The target was an NTP pyrophosphohydrolase MazG putative catalytic core domain-containing protein from Actinomycetes.

Target sequence: MANRPPENWRAWMAQVARDVEAGILGPECADAAEMYSDSFLRATDSALEAFEEEMRGLTSPSDDEVFGTVERVVLALNAVDEDPGHDGAGYCTDEREQLCEYIDLTLGEHGVDVAALAARRGINRAEITDAWRDW

Starting antibody Fv, numbered sequentially along each chain: VH: EVQLVESGGGLVQPGGSLRLSCAASGFTYDFDVMNWVRQAPGKGLEWVGQIRSEIYSYTTHYAESVKGRFTISRDDSKNSLYLQMNSLKTEDTAVYYCARRLLLLRSLIAYWGQGTTVTVSS VL: DIVMTQTPLSLSVTPGQPASISCKSSQSLLERKGYTYLNWVLQKPGQSPQRLIYEASNLYSGVPDRFSGSGSGTDFTLKISRVEAEDVGVYYCMQTYKYLTFGQGTKLEIK

Structure prediction before any mutation:
Amino acid sequence: MANRPPENWRAWMAQVARDVEAGILGPECADAAEMYSDSFLRATDSALEAFEEEMRGLTSPSDDEVFGTVERVVLALNAVDEDPGHDGAGYCTDEREQLCEYIDLTLGEHGVDVAALAARRGINRAEITDAWRDW
Amino acid sequence: EVQLVESGGGLVQPGGSLRLSCAASGFTYDFDVMNWVRQAPGKGLEWVGQIRSEIYSYTTHYAESVKGRFTISRDDSKNSLYLQMNSLKTEDTAVYYCARRLLLLRSLIAYWGQGTTVTVSS
Amino acid sequence: DIVMTQTPLSLSVTPGQPASISCKSSQSLLERKGYTYLNWVLQKPGQSPQRLIYEASNLYSGVPDRFSGSGSGTDFTLKISRVEAEDVGVYYCMQTYKYLTFGQGTKLEIK
């Protein structure tokens, strides 16, 4: 089972902090060790966890039901990205790629053929979140 | 301080193959993007390609001029980056540099190597 | 692909005088949340590239403060307030927004 992206981001910040302290990384890298606030990471985890629970509750879902789950998780992540209570943390290119990959993977783990789903809707597989995503 | 040291350059005939190495002192982070950049004699810098870290499944990307002929790989246990060059052409003659971008540091290119020279001629 | 265009391609400067180099990108290098994916590097004669500036305006550790960078979006400038002999070399702007792309280089020489 793949780690949720916030777990990887937390581990990365911890490693950068240790390496700056040890002098392995230069001082220009220090801000990266604090790039994601704890509230931001927890809110992202919560959105993904809710998505996972929703997928576990579905049996033989229709395409509209699957896209409904994608819409809801993407809208929840929009709210996390826009929330000023996270000290300026948000989703940029690297975070977007990891989150979109995780959503795709989670659908596949619950029996959704994501390539076929996207084809039936007339979109690329990489675009399954695009209709709702603000990040 | 992290250092990047390229090796494996040399003289090779057109159509030949060569494998370059880049050794990173210290450790390779799971989040690094490693790059190859080259510079033909008297010319500017040209990006060759990149390889992403394990969390991105080591995905590679290449400049069009080398696609299908060059392969980038990495061995994190040895802190090493590799460039396998096949079907070499005279226009591949260049100094080859490795460059390390720390992922999630946005615009930072953290380190450059010293370069290794590849000469492709009859 | 993101195209980086530098002007001038060559610059001759009397020691102690200022120098200015322009870099334009074919698309914005400004990411969401305010990050700017523009760097400057210097390649001195016979040497590998060395880092000067990240995020358009931030000097790397050890770079003299006579260097400065400015700009955002698509238009960027590197300035040297007082050129010294050790500043001779080729200056490249480099974008890191999508892969790496370099400007053509600006050769700085002493008059």

All structures and binding outcomes described here were computed, and none was measured.

The first mutant, VL E31Q/Y54T, was predicted to destabilize the complex severely. VL Glu31, in CDR-L1, had rested against target Cys92 and hydrogen-bonded to the backbone and side chain of Thr93, while the framework residue VL Tyr54 lay against target Glu28. Glutamine is a weaker hydrogen-bond acceptor than glutamate, and threonine lacks the reach of tyrosine. Either could have mattered, but the mutant could not be placed reliably on the target. The starting Fv remained the working design.

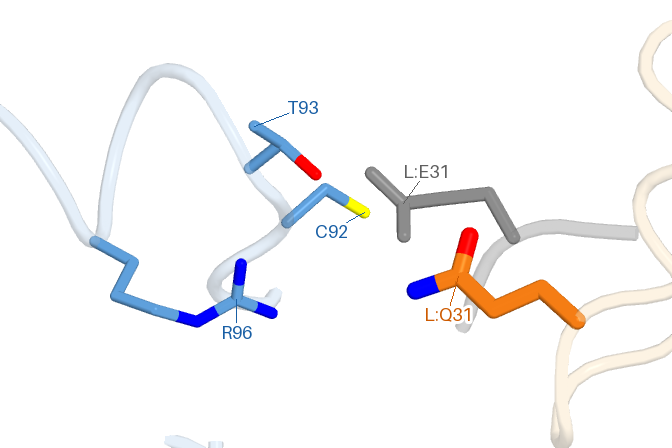
VL E31Q overlaid on the earlier design's pose near target Cys92, Thr93 and Arg96, with the old side chain gray, the new one orange and target residues blue. Each close-up shows one of several predicted models, with close polar atoms joined by dashes; some don't hold up in repeat predictions, and the text doesn't count them.

The VH L104Q mutant was judged about equal to the working design in predicted binding. VH Leu104, in CDR-H3, had nestled against target Trp12, Tyr36 and Asp94, with a backbone hydrogen bond to Asp94. Glutamine only grazed target Asp94 and Gln98. The contacts did not explain why this loss was tolerated, and the mutation was not kept.

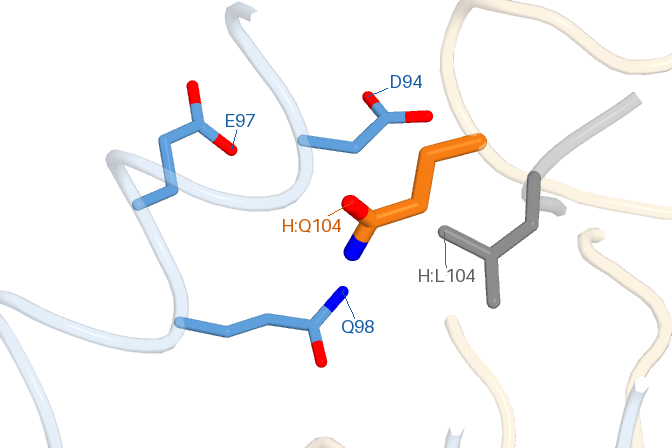
VH L104Q near target Asp94, Glu97 and Gln98, with the old binder overlaid on the new pose.

With VH Y56S/L108H and VL K33Y, predicted affinity fell sharply. VH Tyr56 had hydrogen-bonded to target Gln98, and VH Leu108 had brushed target Cys29. VL Lys33 had held target Asp81 through a salt bridge and a hydrogen bond to its backbone. Removing that positive charge was a plausible cause, although the mutant gave no dependable pose and its mutations could not be separated.

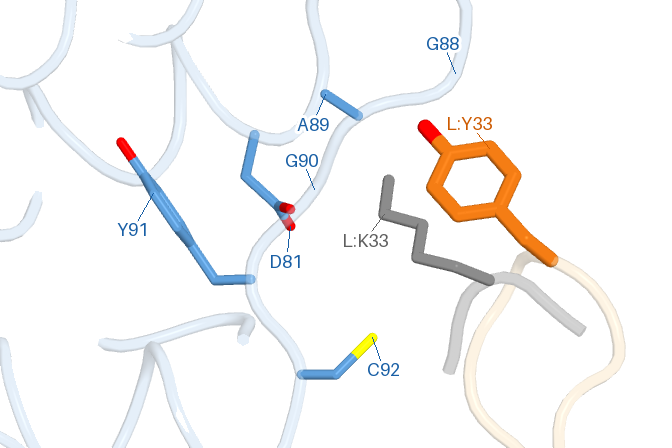
VL K33Y beside target Asp81 and the loop from Gly88 to Cys92.

As for VH R52N, the binder was expected to bind about as well as before. The CDR-H2 arginine had formed a salt bridge with target Glu97, whereas the shorter, neutral asparagine made no lasting contact. The ion pair apparently contributed little here, as can happen when water competes for the charges. The working design kept its arginine.

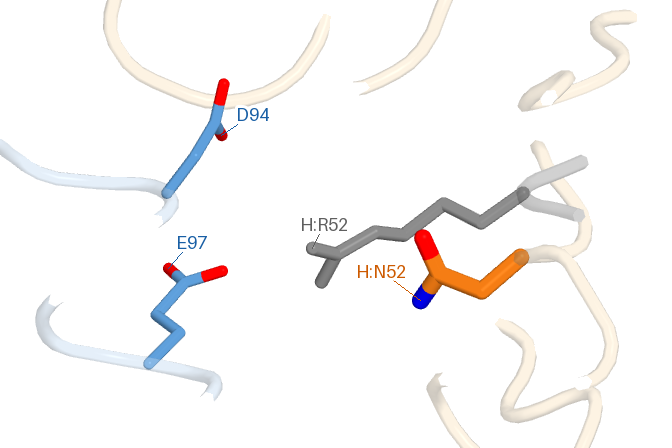
VH R52N with target Asp94 and Glu97.

According to the model, VH F27Y/L103G probably boosted affinity. In CDR-H1, VH Tyr27 preserved the contact with target Ile24 and also reached Asp19. VH Leu103 had only skimmed target Trp12 and Asp94, so glycine sacrificed little. VH Phe31 meanwhile exchanged target Ala11 for Asn8, Trp9 and Gln98. The added hydroxyl, a more flexible CDR-H3, or both may have improved the fit. The pair entered the working design.

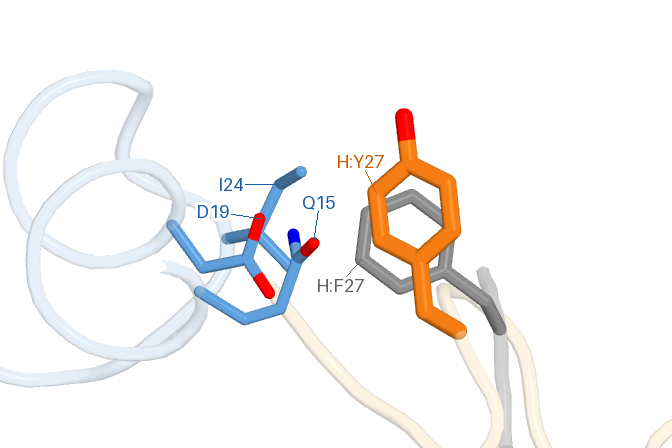
VH F27Y with target Gln15, Asp19 and Ile24.

VH Y56W/R101N/L104D destabilized the modelled complex and was set aside. VH Trp56 still lay against target Gln98 but lacked the tyrosine's hydrogen bonds to Asp94 and Gln98, and VH Asn101 gave up the arginine's salt bridge with target Asp94. VH Asp104 withdrew from target Trp9, Trp12 and Tyr36, leaving only a marginal contact with Asp94. Removing a positive charge and adding a negative one near the same target aspartate was probably unfavorable.

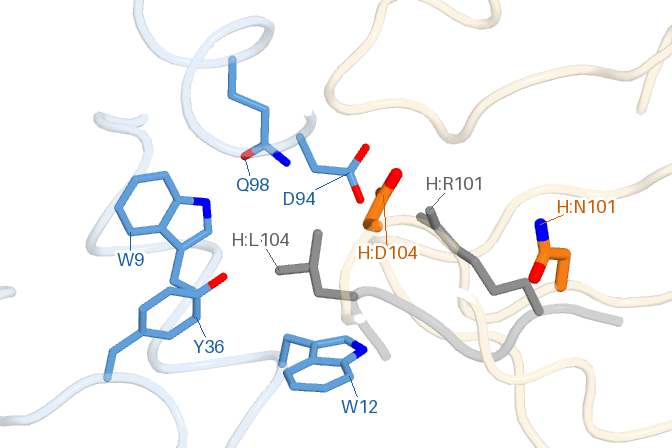
VH R101N/L104D with target Trp9, Trp12, Tyr36, Asp94 and Gln98.

VH L104Q, now made alongside VH Tyr27 and Gly103, was predicted to bind better than the working design and was carried forward. Leucine had packed against target Trp9, Trp12, Tyr36 and Asp94. Glutamine retained the Trp12 contact and hydrogen-bonded to target Tyr36 and Gln98, suiting a site that offered polar groups among its aromatic rings. Since the same mutation had earlier been neutral, its value seemed to depend on context, perhaps because the adjacent glycine let the amide reach its partners.

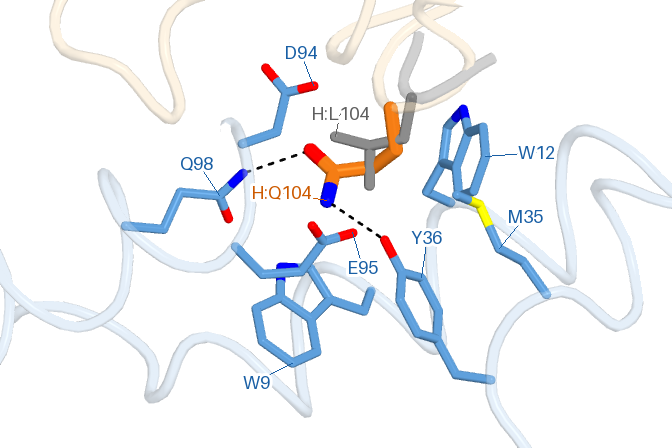
VH L104Q among target Trp9, Trp12, Tyr36, Asp94 and Gln98.

With VL R32V, computed affinity dropped steeply. This CDR-L1 arginine had paired with target Asp81, hydrogen-bonded to the backbone of Tyr91 and leaned on Trp135. Valine, short and nonpolar, maintained none of these interactions. Their loss evidently outweighed any relief from removing a positive charge near target Arg96, and the arginine was retained.

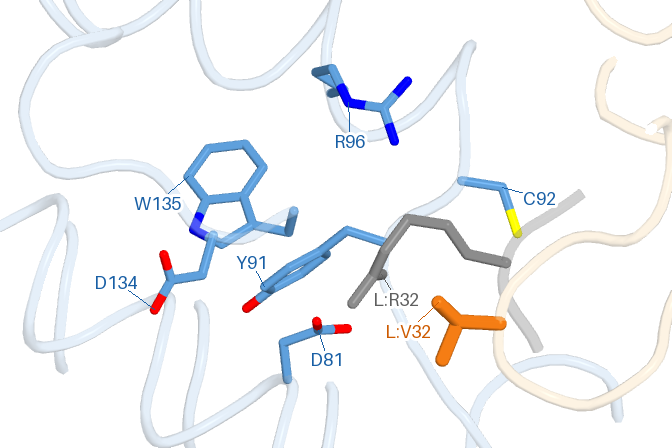
VL R32V with target Asp81, Tyr91, Arg96 and Trp135.

Given VH Y29K/F31I/Y56R, the binder ended up with weaker predicted binding. VH position 29 had no persistent target contact before or after. VH Ile31 lost the phenylalanine's packing against target Ala11, Trp12 and Gln15, while VH Arg56 traded a hydrogen bond to target Gln98 for salt bridges with Glu97 and Glu101. The new ion pairs may have been too little to offset the missing aromatic ring, although the lysine could also have contributed. None of the mutations was kept.

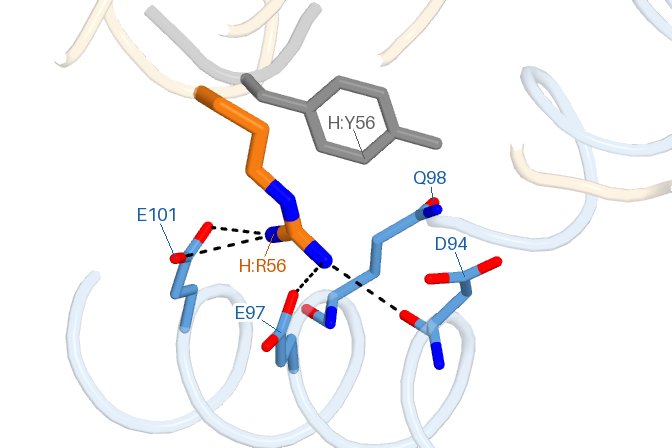
VH Y56R with target Asp94, Glu97, Gln98 and Glu101.

The model indicated that VH Y29N probably lowered affinity by a wide margin. Tyrosine had made no steady contact, and asparagine only brushed target Trp12 and Gln15. Elsewhere, VH Tyr27 gained contacts with target Asp19 and Leu25, but VH Val2 left target Ile24 and VH Leu102 left target Leu25 and Cys29. This suggested an indirect effect, in which an altered CDR-H1 disturbed neighboring hydrophobic packing. The mutant was discarded.

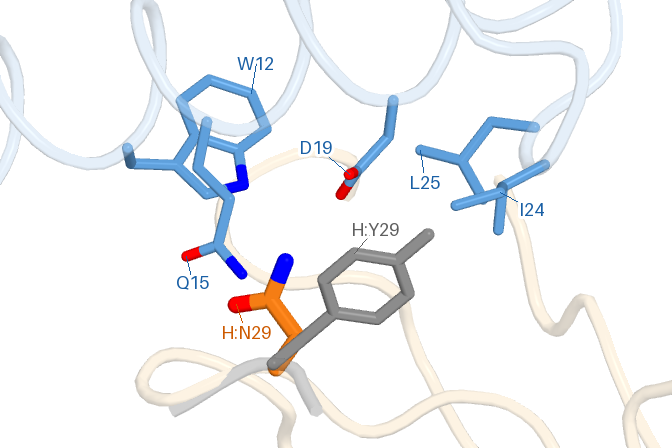
VH Y29N with target Trp12, Gln15, Asp19, Ile24 and Leu25.

VH F31V was computed to destabilize the complex and was not adopted. Phenylalanine had spanned Ala11, Trp12 and Gln15 along a target helix, whereas valine reached only Trp12. Together with the earlier isoleucine mutant, this single mutation suggested that hydrophobicity alone was insufficient and that the helix surface called for a broad ring.

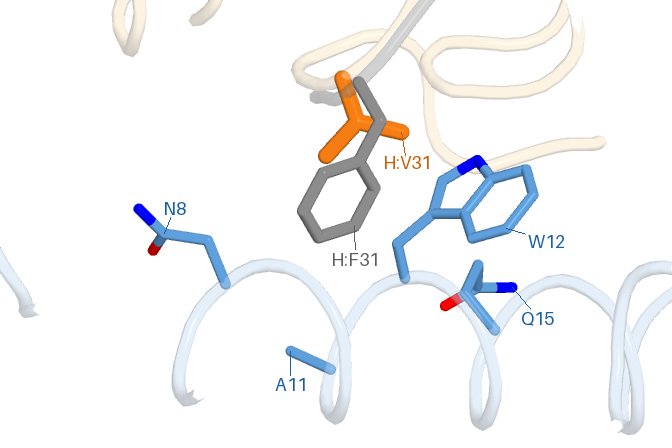
VH F31V with target Asn8, Ala11, Trp12 and Gln15.

When VL K33Y alone was compared with the working design, its predicted binding was far worse. Tyrosine still lay against target Gly90 and Cys92 and hydrogen-bonded to Asp81, but it lost the lysine's salt bridge and its hydrogen bond to the Asp81 backbone. Because the packing survived, the charged amino group appeared to be what mattered. The lysine stayed.

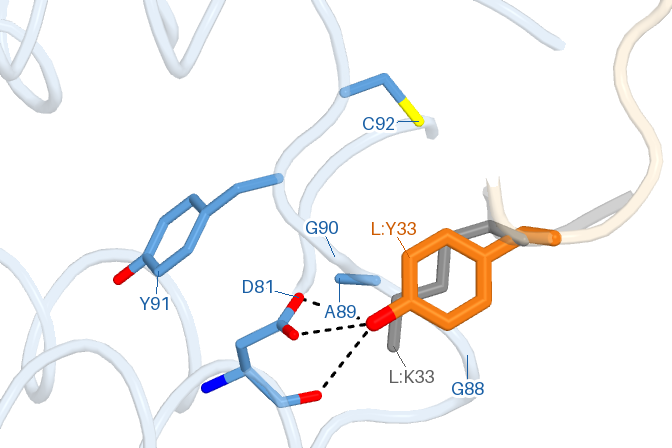
VL K33Y with target Asp81, Gly90, Tyr91 and Cys92.

With VH Y29M, predicted affinity rose, and methionine joined the working design. Neither side chain held a steady contact with the target, so the contacts offered no explanation. A flexible, nonpolar residue may have supported CDR-H1 better than tyrosine, an inference consistent with the poorer mutants carrying asparagine or lysine here.

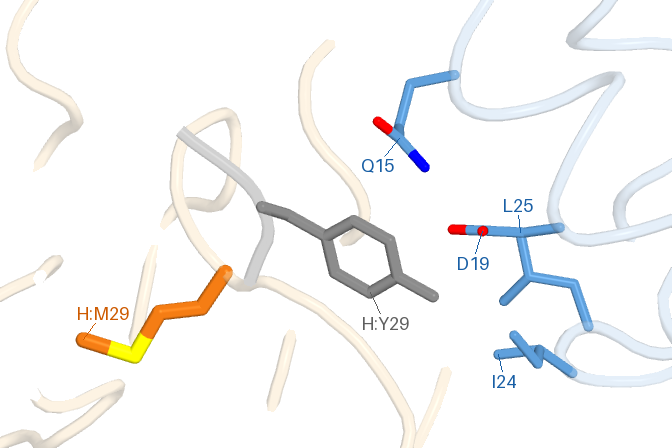
VH Y29M with target Gln15, Asp19, Ile24 and Leu25.

As for VH R52K, modelled binding remained about the same, and the working design was unchanged. Lysine reproduced the arginine's salt bridge with target Glu97. This conservative exchange, like the earlier change to asparagine, pointed to a tolerant position.

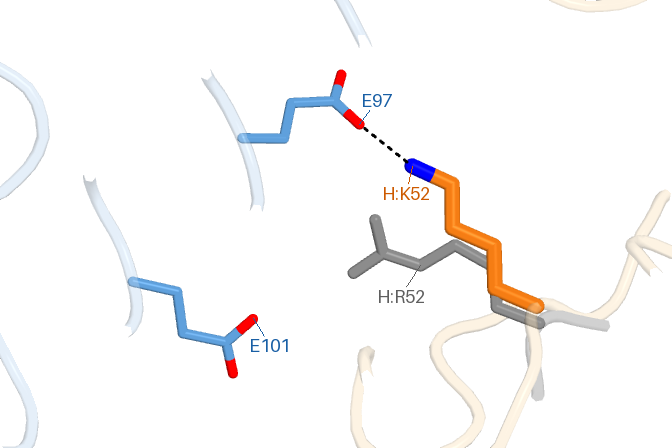
VH R52K with target Glu97 and Glu101.

By the model's estimate, VL R32K/Y35G/Y37F probably did not alter affinity. Unlike valine, VL Lys32 preserved the salt bridge with target Asp81, the hydrogen bond to the Tyr91 backbone and the contact with Trp135. VL Tyr35 had rested on target Cys92 and VL Tyr37 had grazed it, but neither replacement stayed in contact. A long cationic side chain at VL position 32 thus seemed more important than these tyrosine contacts. The mutations were not carried forward.

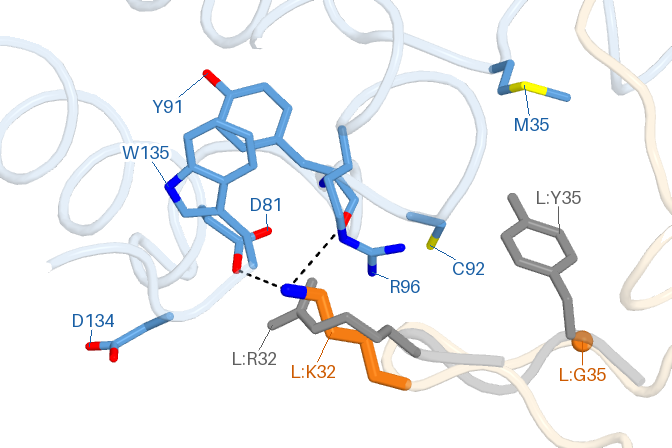
VL R32K/Y35G with target Asp81, Tyr91, Cys92 and Trp135.

VH L105V with VL Y60R strongly destabilized the predicted complex. VH Leu105 had fitted among target Trp12, Cys29 and Ala32, of which the shorter valine reached only Trp12. VL Tyr60 had lain against target Glu28, and arginine scarcely met that residue despite its complementary charge. VH Leu102 and Leu108 also parted from target Val16 and Glu28, respectively. Looser packing across these helices was the likely cause, though neither mutation could be singled out, and both were dropped.

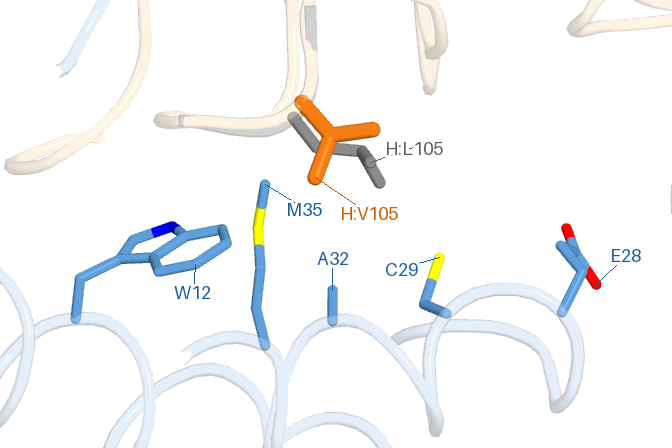
VH L105V with target Trp12, Glu28, Cys29, Ala32 and Met35.

The mutant combining VH R52K/Y56D with VL A56V was predicted to bind better and became the working design. VH Lys52 kept the salt bridge with target Glu97. VH Asp56 maintained the tyrosine's packing and hydrogen bond with target Gln98, although it placed a like charge near Glu101. VL position 56 had no stable target contact in either form. Elsewhere, VH Ser57 gained a hydrogen bond to target Glu101 and the VL Ser61 backbone gained one to target Glu28, while VH Leu105 and Leu108 lost contact with target Cys29 and Glu28, respectively. A small reseating of the Fv may have been responsible, but no single mutation could be credited.

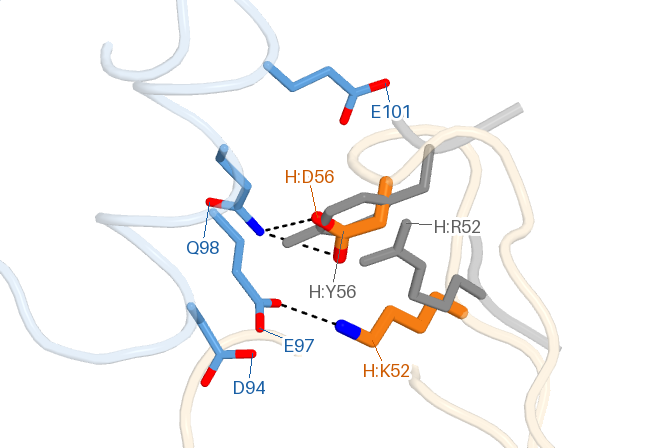
VH R52K/Y56D with target Asp94, Glu97, Gln98 and Glu101.

This design, carrying VH F27Y/Y29M/R52K/Y56D/L103G/L104Q and VL A56V, ranked highest in the series. Its predicted binding was far better than that of the starting Fv, and its interface was modelled with confidence.

Final sequence: VH: EVQLVESGGGLVQPGGSLRLSCAASGYTMDFDVMNWVRQAPGKGLEWVGQIKSEIDSYTTHYAESVKGRFTISRDDSKNSLYLQMNSLKTEDTAVYYCARRLGQLRSLIAYWGQGTTVTVSS VL: DIVMTQTPLSLSVTPGQPASISCKSSQSLLERKGYTYLNWVLQKPGQSPQRLIYEVSNLYSGVPDRFSGSGSGTDFTLKISRVEAEDVGVYYCMQTYKYLTFGQGTKLEIK

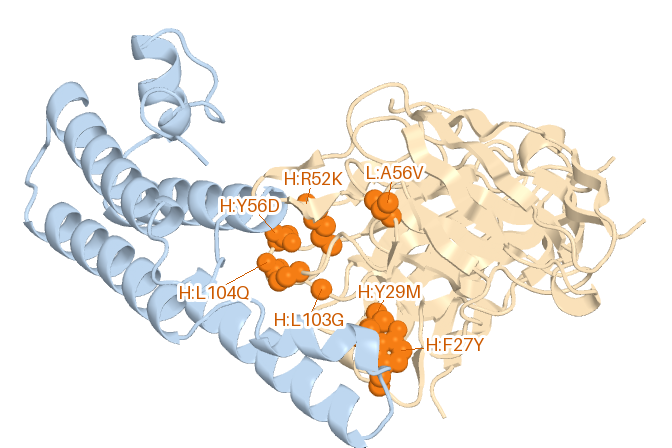
The whole final complex, with the target pale blue, the binder pale orange and side chains that differ from the start shown as orange spheres.

Overall, the predictions favored a charged CDR-L1 against target Asp81 and the stretch from Gly90 to Thr93. This meant arginine or lysine at VL position 32, lysine at VL position 33 and, less certainly, VL Glu31 as a hydrogen-bond acceptor. On the helical surface around target Trp12, they favored an aromatic ring at VH position 31 and, once VH Tyr27 and Gly103 were present, glutamine at VH position 104 to engage target Tyr36 and Gln98. VH Leu102 and Leu105 supplied nonpolar packing, VH Arg101 and Arg106 paired with target Asp94, and VL Tyr54 and Tyr60 covered target Glu28, although none of these was mutated alone.

Methionine was preferred at VH position 29 despite lacking a steady contact. VH position 52 was permissive, and the best design retained a hydrogen bond from VH position 56 to target Gln98. The predictions argued against neutralizing the CDR-L1 partners of target Asp81, shrinking the hydrophobic side chains that met target Trp12, placing asparagine at VH position 29 and, more tentatively, making CDR-H3 more acidic beside target Asp94.